# Reading a nanobody interface on a PsiF repeat-containing protein

The starting design is a 124-residue nanobody set against a largely helical face of its target, a PsiF repeat-containing protein from Pseudogulbenkiania. Nothing here comes from an experiment: structures and binding effects alike are computed predictions.

Target: MRQKHGLSGLCALLLAASVGAQPWQAGPDNTPGWKMMTPEERSEHIKTMHSFTSLESCQAYLKQHRDQMQQRAKSRHMRSLGRMRHDPCQQMKAMGQFKPAP

Starting nanobody: QVQLQESGGGLVQAGGSLRLSCAASEHISSRVVMGWFRQAPGKEREFVAAINWNTGSTYYADSVKGRFTISRDNAKRTQYLQMSSLKPEDTAVYYCAAGPGIIFNEEGGAYSYWGQGTQVTVSS

This is the structural model for those sequences.
């Protein structure tokens, strides 16, 4: 059994009830500018990411989102955004979680 | 080639109402946000309202909150701006726009497609 927390003595805190495939989730590893986003912006971003029917439309949105966050970083005198660890549009495609086309 | 066409502009008395329409000629694969901007003579173009085409979320400039309502009809590829309690300062050319941005971005640079504009004139 792999211990995630390095526990001394055995712990059954593992945990997490097994669930089936999880919905795609947004977070700092896959969302450009996450730390600069308000809760409302994060919520709208999550809803938008779940609304796409194709990789192409997702990627166009993501590019604009990243450009917008780059501009915000500049206006706050922060470093340019680095590359995201995970591409959220590719994640959505790989998980099969784009909506059916109308 | 996608084209946006505004309609519904005209002359109206202060306190009156108008409904603007903006129809897209075909599907825009990168369209996420549709919005309205307006430009009065001698002034810079300003943001009015936006709707996320996919989710239905809306966002309004402070100057129009409570008076204007943006909505969409996906089957007709059309968005609407219902304007109520109109004031002379609402007089402007109104432009429909669409692009892949988010509803909170008030800058026109986030919008890729633009209509030709429709005149709204509010007389006192």

Numbering runs sequentially along each chain rather than following an antibody scheme. In CDR2, Asn52, Asn54 and Ser57 hydrogen-bond to a stretch of target helix carrying Glu44, Lys47, Thr48 and Ser51, with Thr55 lying alongside. Val32 of CDR1 rests on target Phe52 and Tyr61. In CDR3, Pro100, Ile102 and Asn105 follow the target's next helix from Ala60 to Gln68, while Phe104 reaches back to target Glu40, Glu41 and Glu44.

## 1. Ser112Arg

Predicted affinity increases with Ser112Arg. This CDR3 serine has no consistent partner, and arginine only grazes target Gln64. The nanobody resettles, however: Tyr59 gains a hydrogen bond to target Glu44, while binder Ser57 loses one to target Lys47. Any benefit may therefore be indirect. This becomes the working design.

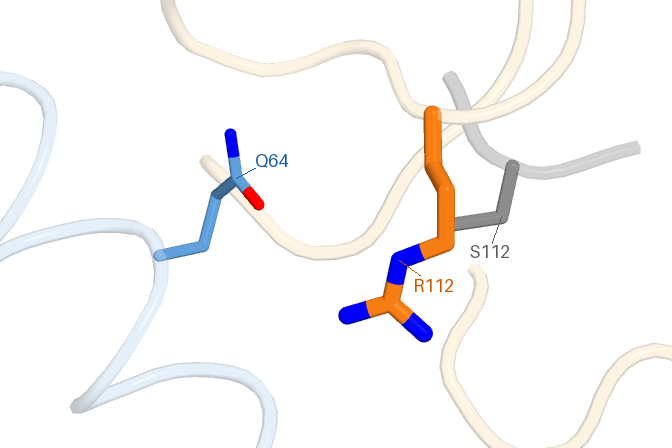
Ser112Arg beside target Gln64, with the old side chain gray, the new one orange and target residues blue. The close-ups each come from a single predicted structure, whose polar contacts are dashed; the text follows the consensus of the predictions, so the two can differ.

## 2. Ile103Gln and Gly109Leu

Together, Ile103Gln and Gly109Leu sharply decrease predicted affinity. In CDR3, Ile103 lies against target Glu41, Gln68 and Met69, and glutamine gives up Glu41. Leucine at 109 meets target Gln71, but the glycine's backbone hydrogen bonds to target Gln64 and Gln68 disappear as the nanobody moves. Either swap could be responsible, and neither is kept.

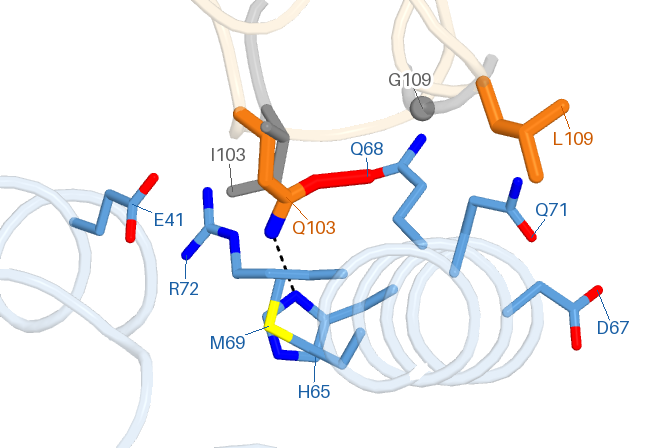
Ile103Gln and Gly109Leu among target residues including Glu41, Gln68, Met69 and Gln71.

## 3. Ser30Asn, Pro100Tyr and Ala110Gln

Combining Ser30Asn, Pro100Tyr and Ala110Gln decreases predicted affinity. Residue 30 in CDR1 trades a light touch on target Ala60 for target Thr53 and Ser57. Tyrosine adds target Ala60 to the proline's Gln64 contact, and residue 110 stays marginal. The nanobody repositions, and Asn52, Tyr59 and Ile102 each lose a contact with target Glu44, which may outweigh the gains. The working design stands.

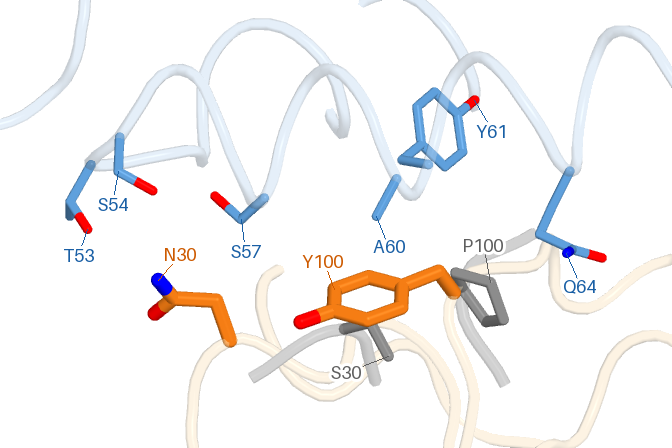
Pro100Tyr and Ser30Asn with target Thr53, Ser57, Ala60, Tyr61 and Gln64.

## 4. Ser30Asn, Val33Leu and Glu106Arg

With Ser30Asn, Val33Leu and Glu106Arg, predicted affinity increases. Neither CDR1 swap alters its own contacts, and Glu106Arg in CDR3 actually removes a salt bridge to target Arg72. Phe104 now leans on that arginine, and Ile103 reaches target His65. Better CDR3 packing may repay the lost bridge, though no swap can be credited individually. All three enter the working design.

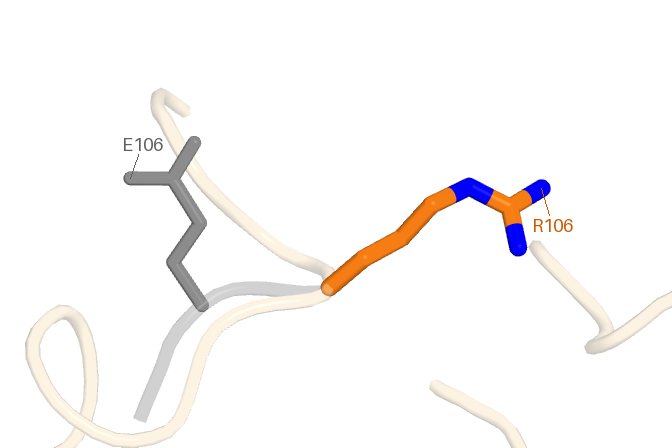
Glu106Arg, with the old binder laid onto the new pose and no target residue near enough to draw.

## 5. Asn54Asp and Phe104Arg

Predicted affinity decreases steeply with Asn54Asp and Phe104Arg, and the complex cannot be modelled reliably. In the working design, Asn54 hydrogen-bonds to target Ser51, and Phe104 lies against target Gln68 and Arg72. Aspartate lacks a side-chain donor, and arginine would bring like charges together, so both are plausible culprits. Both are dropped.

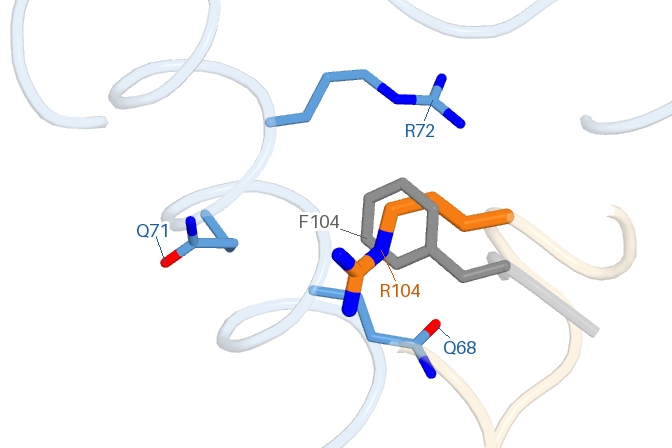
Phe104Arg with target Gln68, Gln71 and Arg72.

## 6. Pro100Tyr

Pro100Tyr alone decreases predicted affinity. The ring extends the proline's contact with target Gln64 to Ala60 and Tyr61, but Thr55 loses its hydrogen bond to target Glu44, and the Ile103 backbone loses its bond to target Gln68. In this setting, the extra packing seems to come at the expense of those bonds. Proline stays for now.

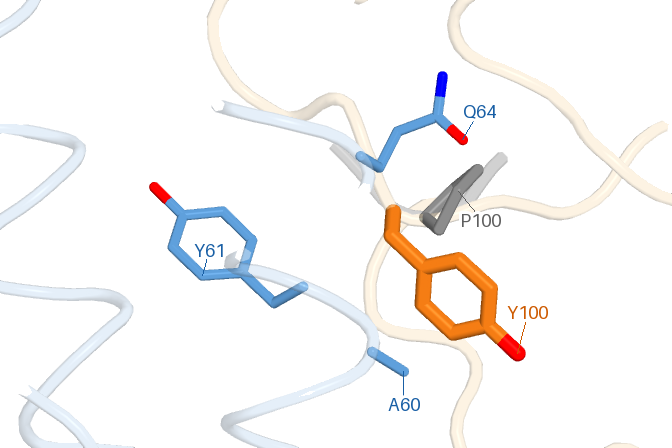
Pro100Tyr with target Ala60, Tyr61 and Gln64.

## 7. Asn52Ile

Asn52Ile brings a large decrease in predicted affinity. The CDR2 asparagine hydrogen-bonds to target Glu44 and Thr48, whereas isoleucine can only rest against Glu44. New contacts elsewhere, including a salt bridge from Arg106 to target Glu40, do not compensate, suggesting that the amide's bonds matter more. Asn52 is retained.

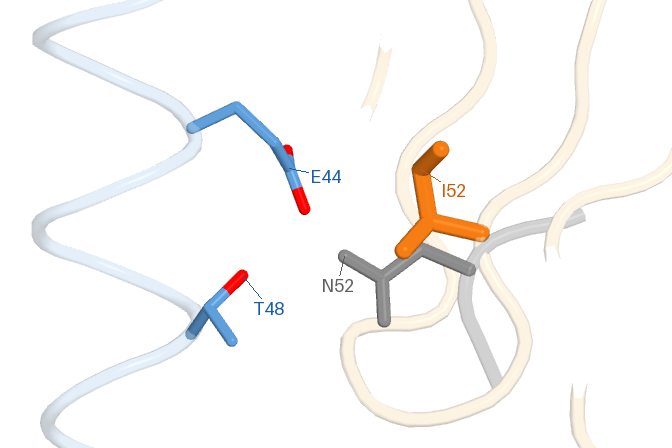
Asn52Ile with target Glu44 and Thr48.

## 8. Thr55His

Predicted affinity decreases markedly with Thr55His. Threonine hydrogen-bonds to target Glu44 while nestling against Glu44, Lys47 and Thr48. Histidine keeps the bond but packs only against Lys47, and neighbouring binder Ser57 loses its own bond to Glu44. The ring is probably too bulky here, and the swap is discarded.

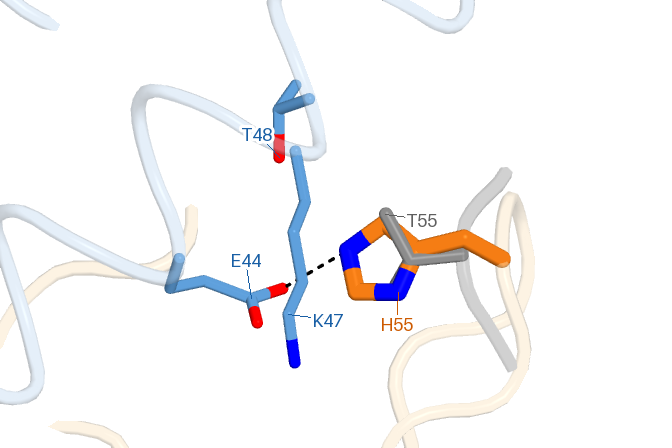
Thr55His with target Glu44, Lys47 and Thr48.

## 9. Asn52Ser and Gly101Gln

The pair Asn52Ser and Gly101Gln decreases predicted affinity substantially. Serine, though polar, is apparently too short to reach target Glu44 and Thr48. In CDR3, glutamine turns the glycine's glancing contact with target Gln68 into a firm one, while Ile103 loses its hold on that residue. Both loops suffer, and the working design is unchanged.

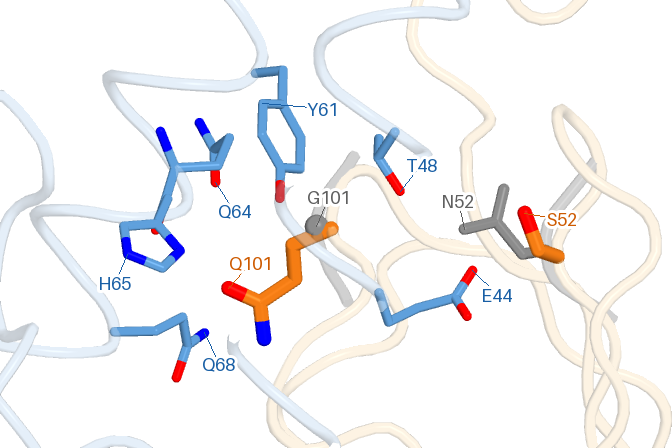
Gly101Gln and Asn52Ser with target residues including Glu44, Thr48, Tyr61 and Gln68.

## 10. Asn54Glu, Thr55Glu and Ser57Trp

With Asn54Glu, Thr55Glu and Ser57Trp, predicted affinity decreases greatly, and no dependable binding arrangement emerges. The original CDR2 residues hydrogen-bond to target Ser51 and Glu44. Added negative charge and a bulky indole near Glu44 could each disrupt that network. None is carried forward.

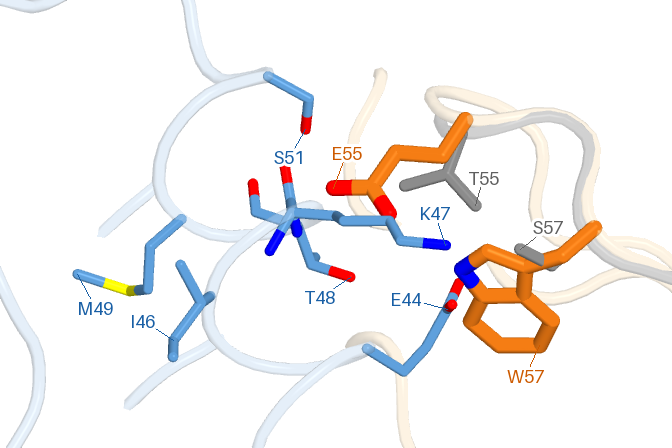
Thr55Glu and Ser57Trp, laid onto the earlier design's pose, near target Glu44, Lys47, Thr48 and Ser51.

## 11. Asn54Leu and Ile103Ser

Asn54Leu with Ile103Ser decreases predicted affinity. Leucine lies against target Ser51 and Phe52 but forfeits the hydrogen bond to Ser51. Serine preserves the backbone bond to target Gln68 yet loses the isoleucine's contacts with target Glu41, His65 and Met69. Either loss could account for the result, and both swaps are set aside.

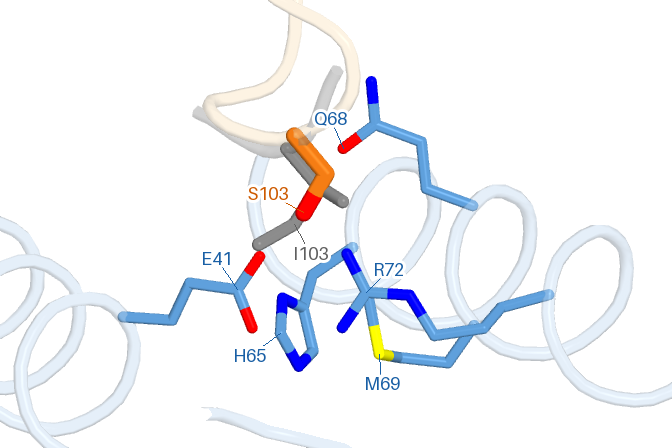
Ile103Ser with target Glu41, His65, Gln68, Met69 and Arg72.

## 12. Val32Lys

A large decrease in predicted affinity follows Val32Lys, leaving the nanobody's placement uncertain. This CDR1 valine only brushes target Thr48 and Tyr61, but a long, charged side chain may have nowhere to go beside that partly aromatic surface. Valine remains.

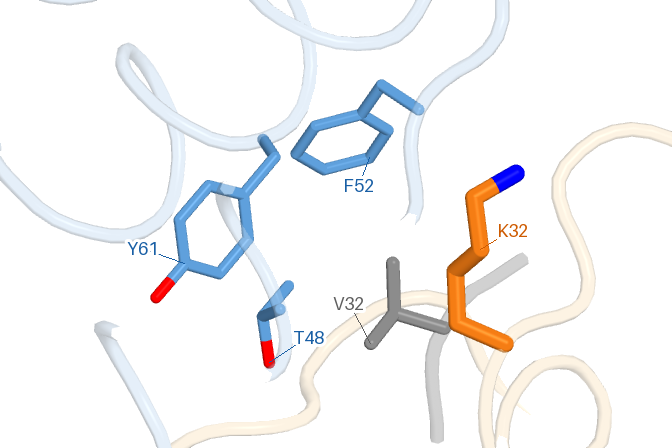
Val32Lys with target Thr48, Phe52 and Tyr61.

## 13. Phe104His

Predicted affinity is essentially unchanged by Phe104His. Phenylalanine's packing against target Gln68 and Arg72 gives way to a hydrogen bond from histidine to Arg72, apparently an even exchange. The working design keeps phenylalanine.

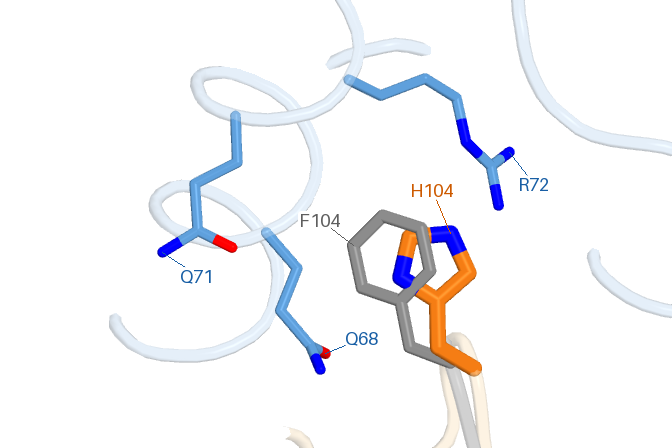
Phe104His with target Gln68, Gln71 and Arg72.

## 14. Tyr59Lys

Tyr59Lys strongly decreases predicted affinity. The CDR2 tyrosine just skims target Glu44, whereas lysine forms a salt bridge with target Glu40. Phe104 loses touch with target Arg72, but the contacts hardly explain so large a drop. Tyrosine stays.

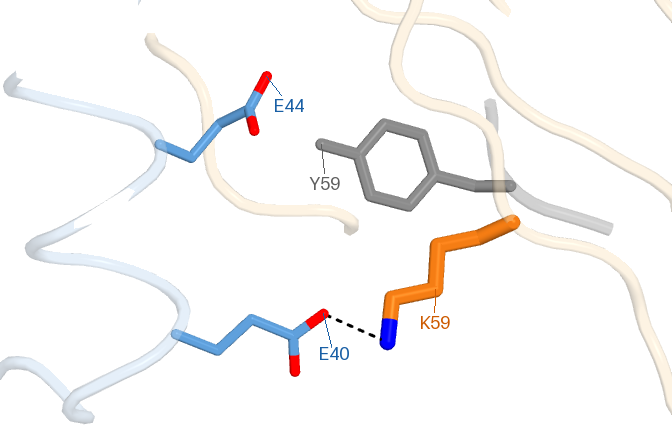
Tyr59Lys with target Glu40 and Glu44.

## 15. Asn52Gly, Ser57Thr and Phe104Leu

Predicted affinity decreases heavily with Asn52Gly, Ser57Thr and Phe104Leu, and no trustworthy complex is obtained. Glycine removes the amide that bonds to target Glu44 and Thr48, a likely cause given the other swaps at 52. Branching beside target Glu44, or losing the ring against target Arg72, may contribute. All three are rejected.

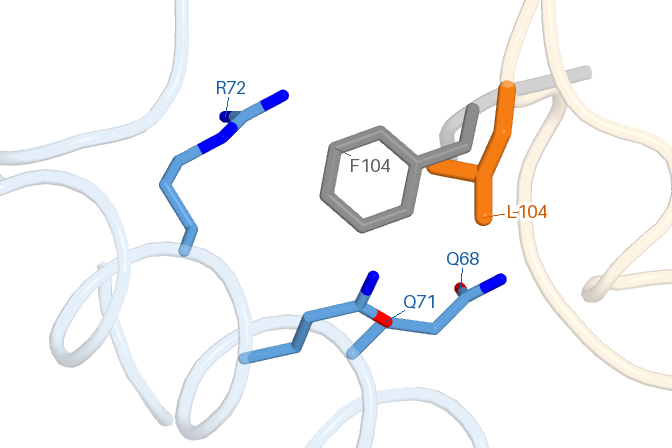
Phe104Leu, laid onto the earlier design's pose, with target Gln68, Gln71 and Arg72.

## 16. Pro100Tyr and Ile103Leu

Pairing Pro100Tyr with Ile103Leu increases predicted affinity. Tyrosine, like proline, lies against target Gln64. Leucine gives up target His65 but keeps Glu41, Gln68 and Met69, along with the backbone bond to Gln68. Binder Asn30 and Val32 also settle onto target Ser57 and Tyr61, respectively.

Tyrosine alone was unfavorable in design 6, so leucine makes the difference, perhaps by accommodating the ring without sacrificing hydrogen bonds. Leucine is not tested by itself. Both swaps join the working design.

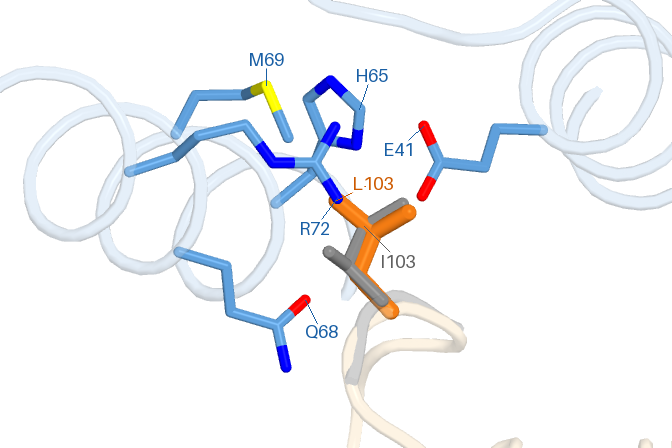
Ile103Leu with target Glu41, His65, Gln68, Met69 and Arg72.

## 17. Thr55Val

Thr55Val decreases predicted affinity by a wide margin. Valine has threonine's shape without its hydroxyl, and it loses the hydrogen bond to target Glu44 and the contact with Thr48. The nanobody slips, costing Ile102 and Leu103 some packing. Together with the histidine result, this suggests that both small size and a hydroxyl matter. Threonine is kept.

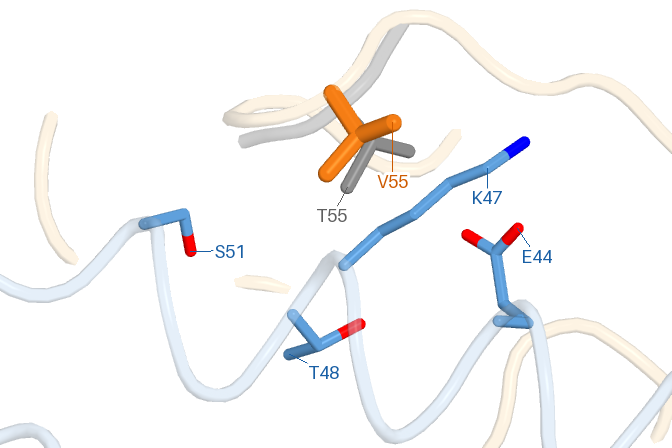
Thr55Val with target Glu44, Lys47, Thr48 and Ser51.

## 18. Ile28Ser

With Ile28Ser, predicted affinity decreases. Neither side chain engages the target, but nearby Asn30 loses contact with target Ser57, so isoleucine may help hold CDR1 in shape. The swap is not adopted.

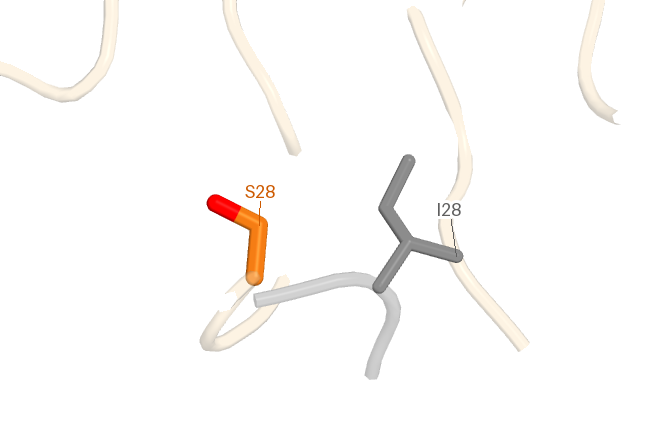
Ile28Ser, with no target residue close enough to draw.

## 19. Thr55Val and Ala110Gln

Thr55Val plus Ala110Gln produces a steep decrease in predicted affinity. Valine again loses the bond to target Glu44, and glutamine gives up alanine's slight contact with target Gln68. The nanobody moves, and Leu103 loses its backbone bond to Gln68. Valine alone suffices for a large drop, and neither swap is kept.

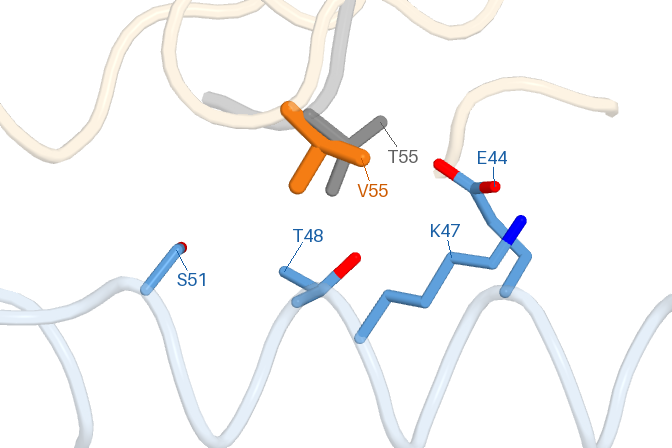
Thr55Val with target Glu44, Lys47, Thr48 and Ser51.

## The resulting nanobody

Design 16 is the best overall, with a confidently modelled interface and a predicted affinity far above that of the start. It carries Ser30Asn, Val33Leu, Pro100Tyr, Ile103Leu, Glu106Arg and Ser112Arg.

Final sequence: QVQLQESGGGLVQAGGSLRLSCAASEHISNRVLMGWFRQAPGKEREFVAAINWNTGSTYYADSVKGRFTISRDNAKRTQYLQMSSLKPEDTAVYYCAAGYGILFNREGGAYRYWGQGTQVTVSS

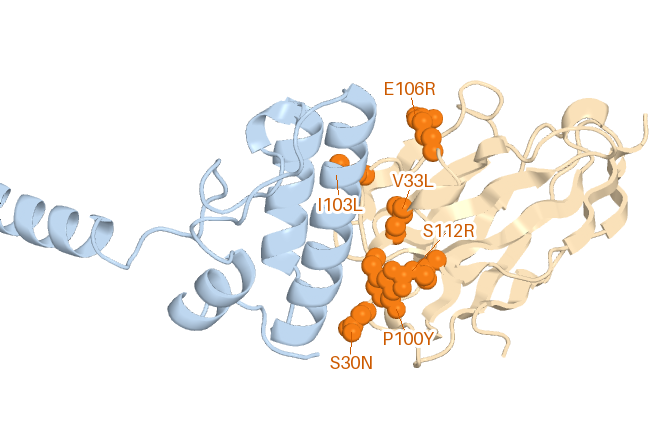
The final complex, with the target pale blue, the binder pale orange and side chains that differ from the start as orange spheres.

## What this target wants

The predictions favor compact, neutral hydrogen-bonding residues in CDR2. Asn52 and Thr55, facing target Glu44 and Thr48, have the clearest support. Binder Asn54 and Ser57 complete the network to target Ser51 and Glu44, though they are changed only in combinations.

Along the target's next helix, the predictions favor mostly nonpolar packing: Val32 and Ile102 against target Tyr61, and Leu103 against target Gln68 and Met69, with its backbone bond to Gln68 intact. Tyr100 beside target Gln64 is favored only in company with Leu103. At binder position 104, either phenylalanine or histidine suits target Arg72.

They argue against bulk or a missing hydroxyl at binder position 55, loss of the amide at 52, lysine at 32 or 59, and serine at 28. A new salt bridge or a broader contact is no guarantee of higher predicted affinity, especially when existing hydrogen bonds to target Glu44 or Gln68 are given up for it.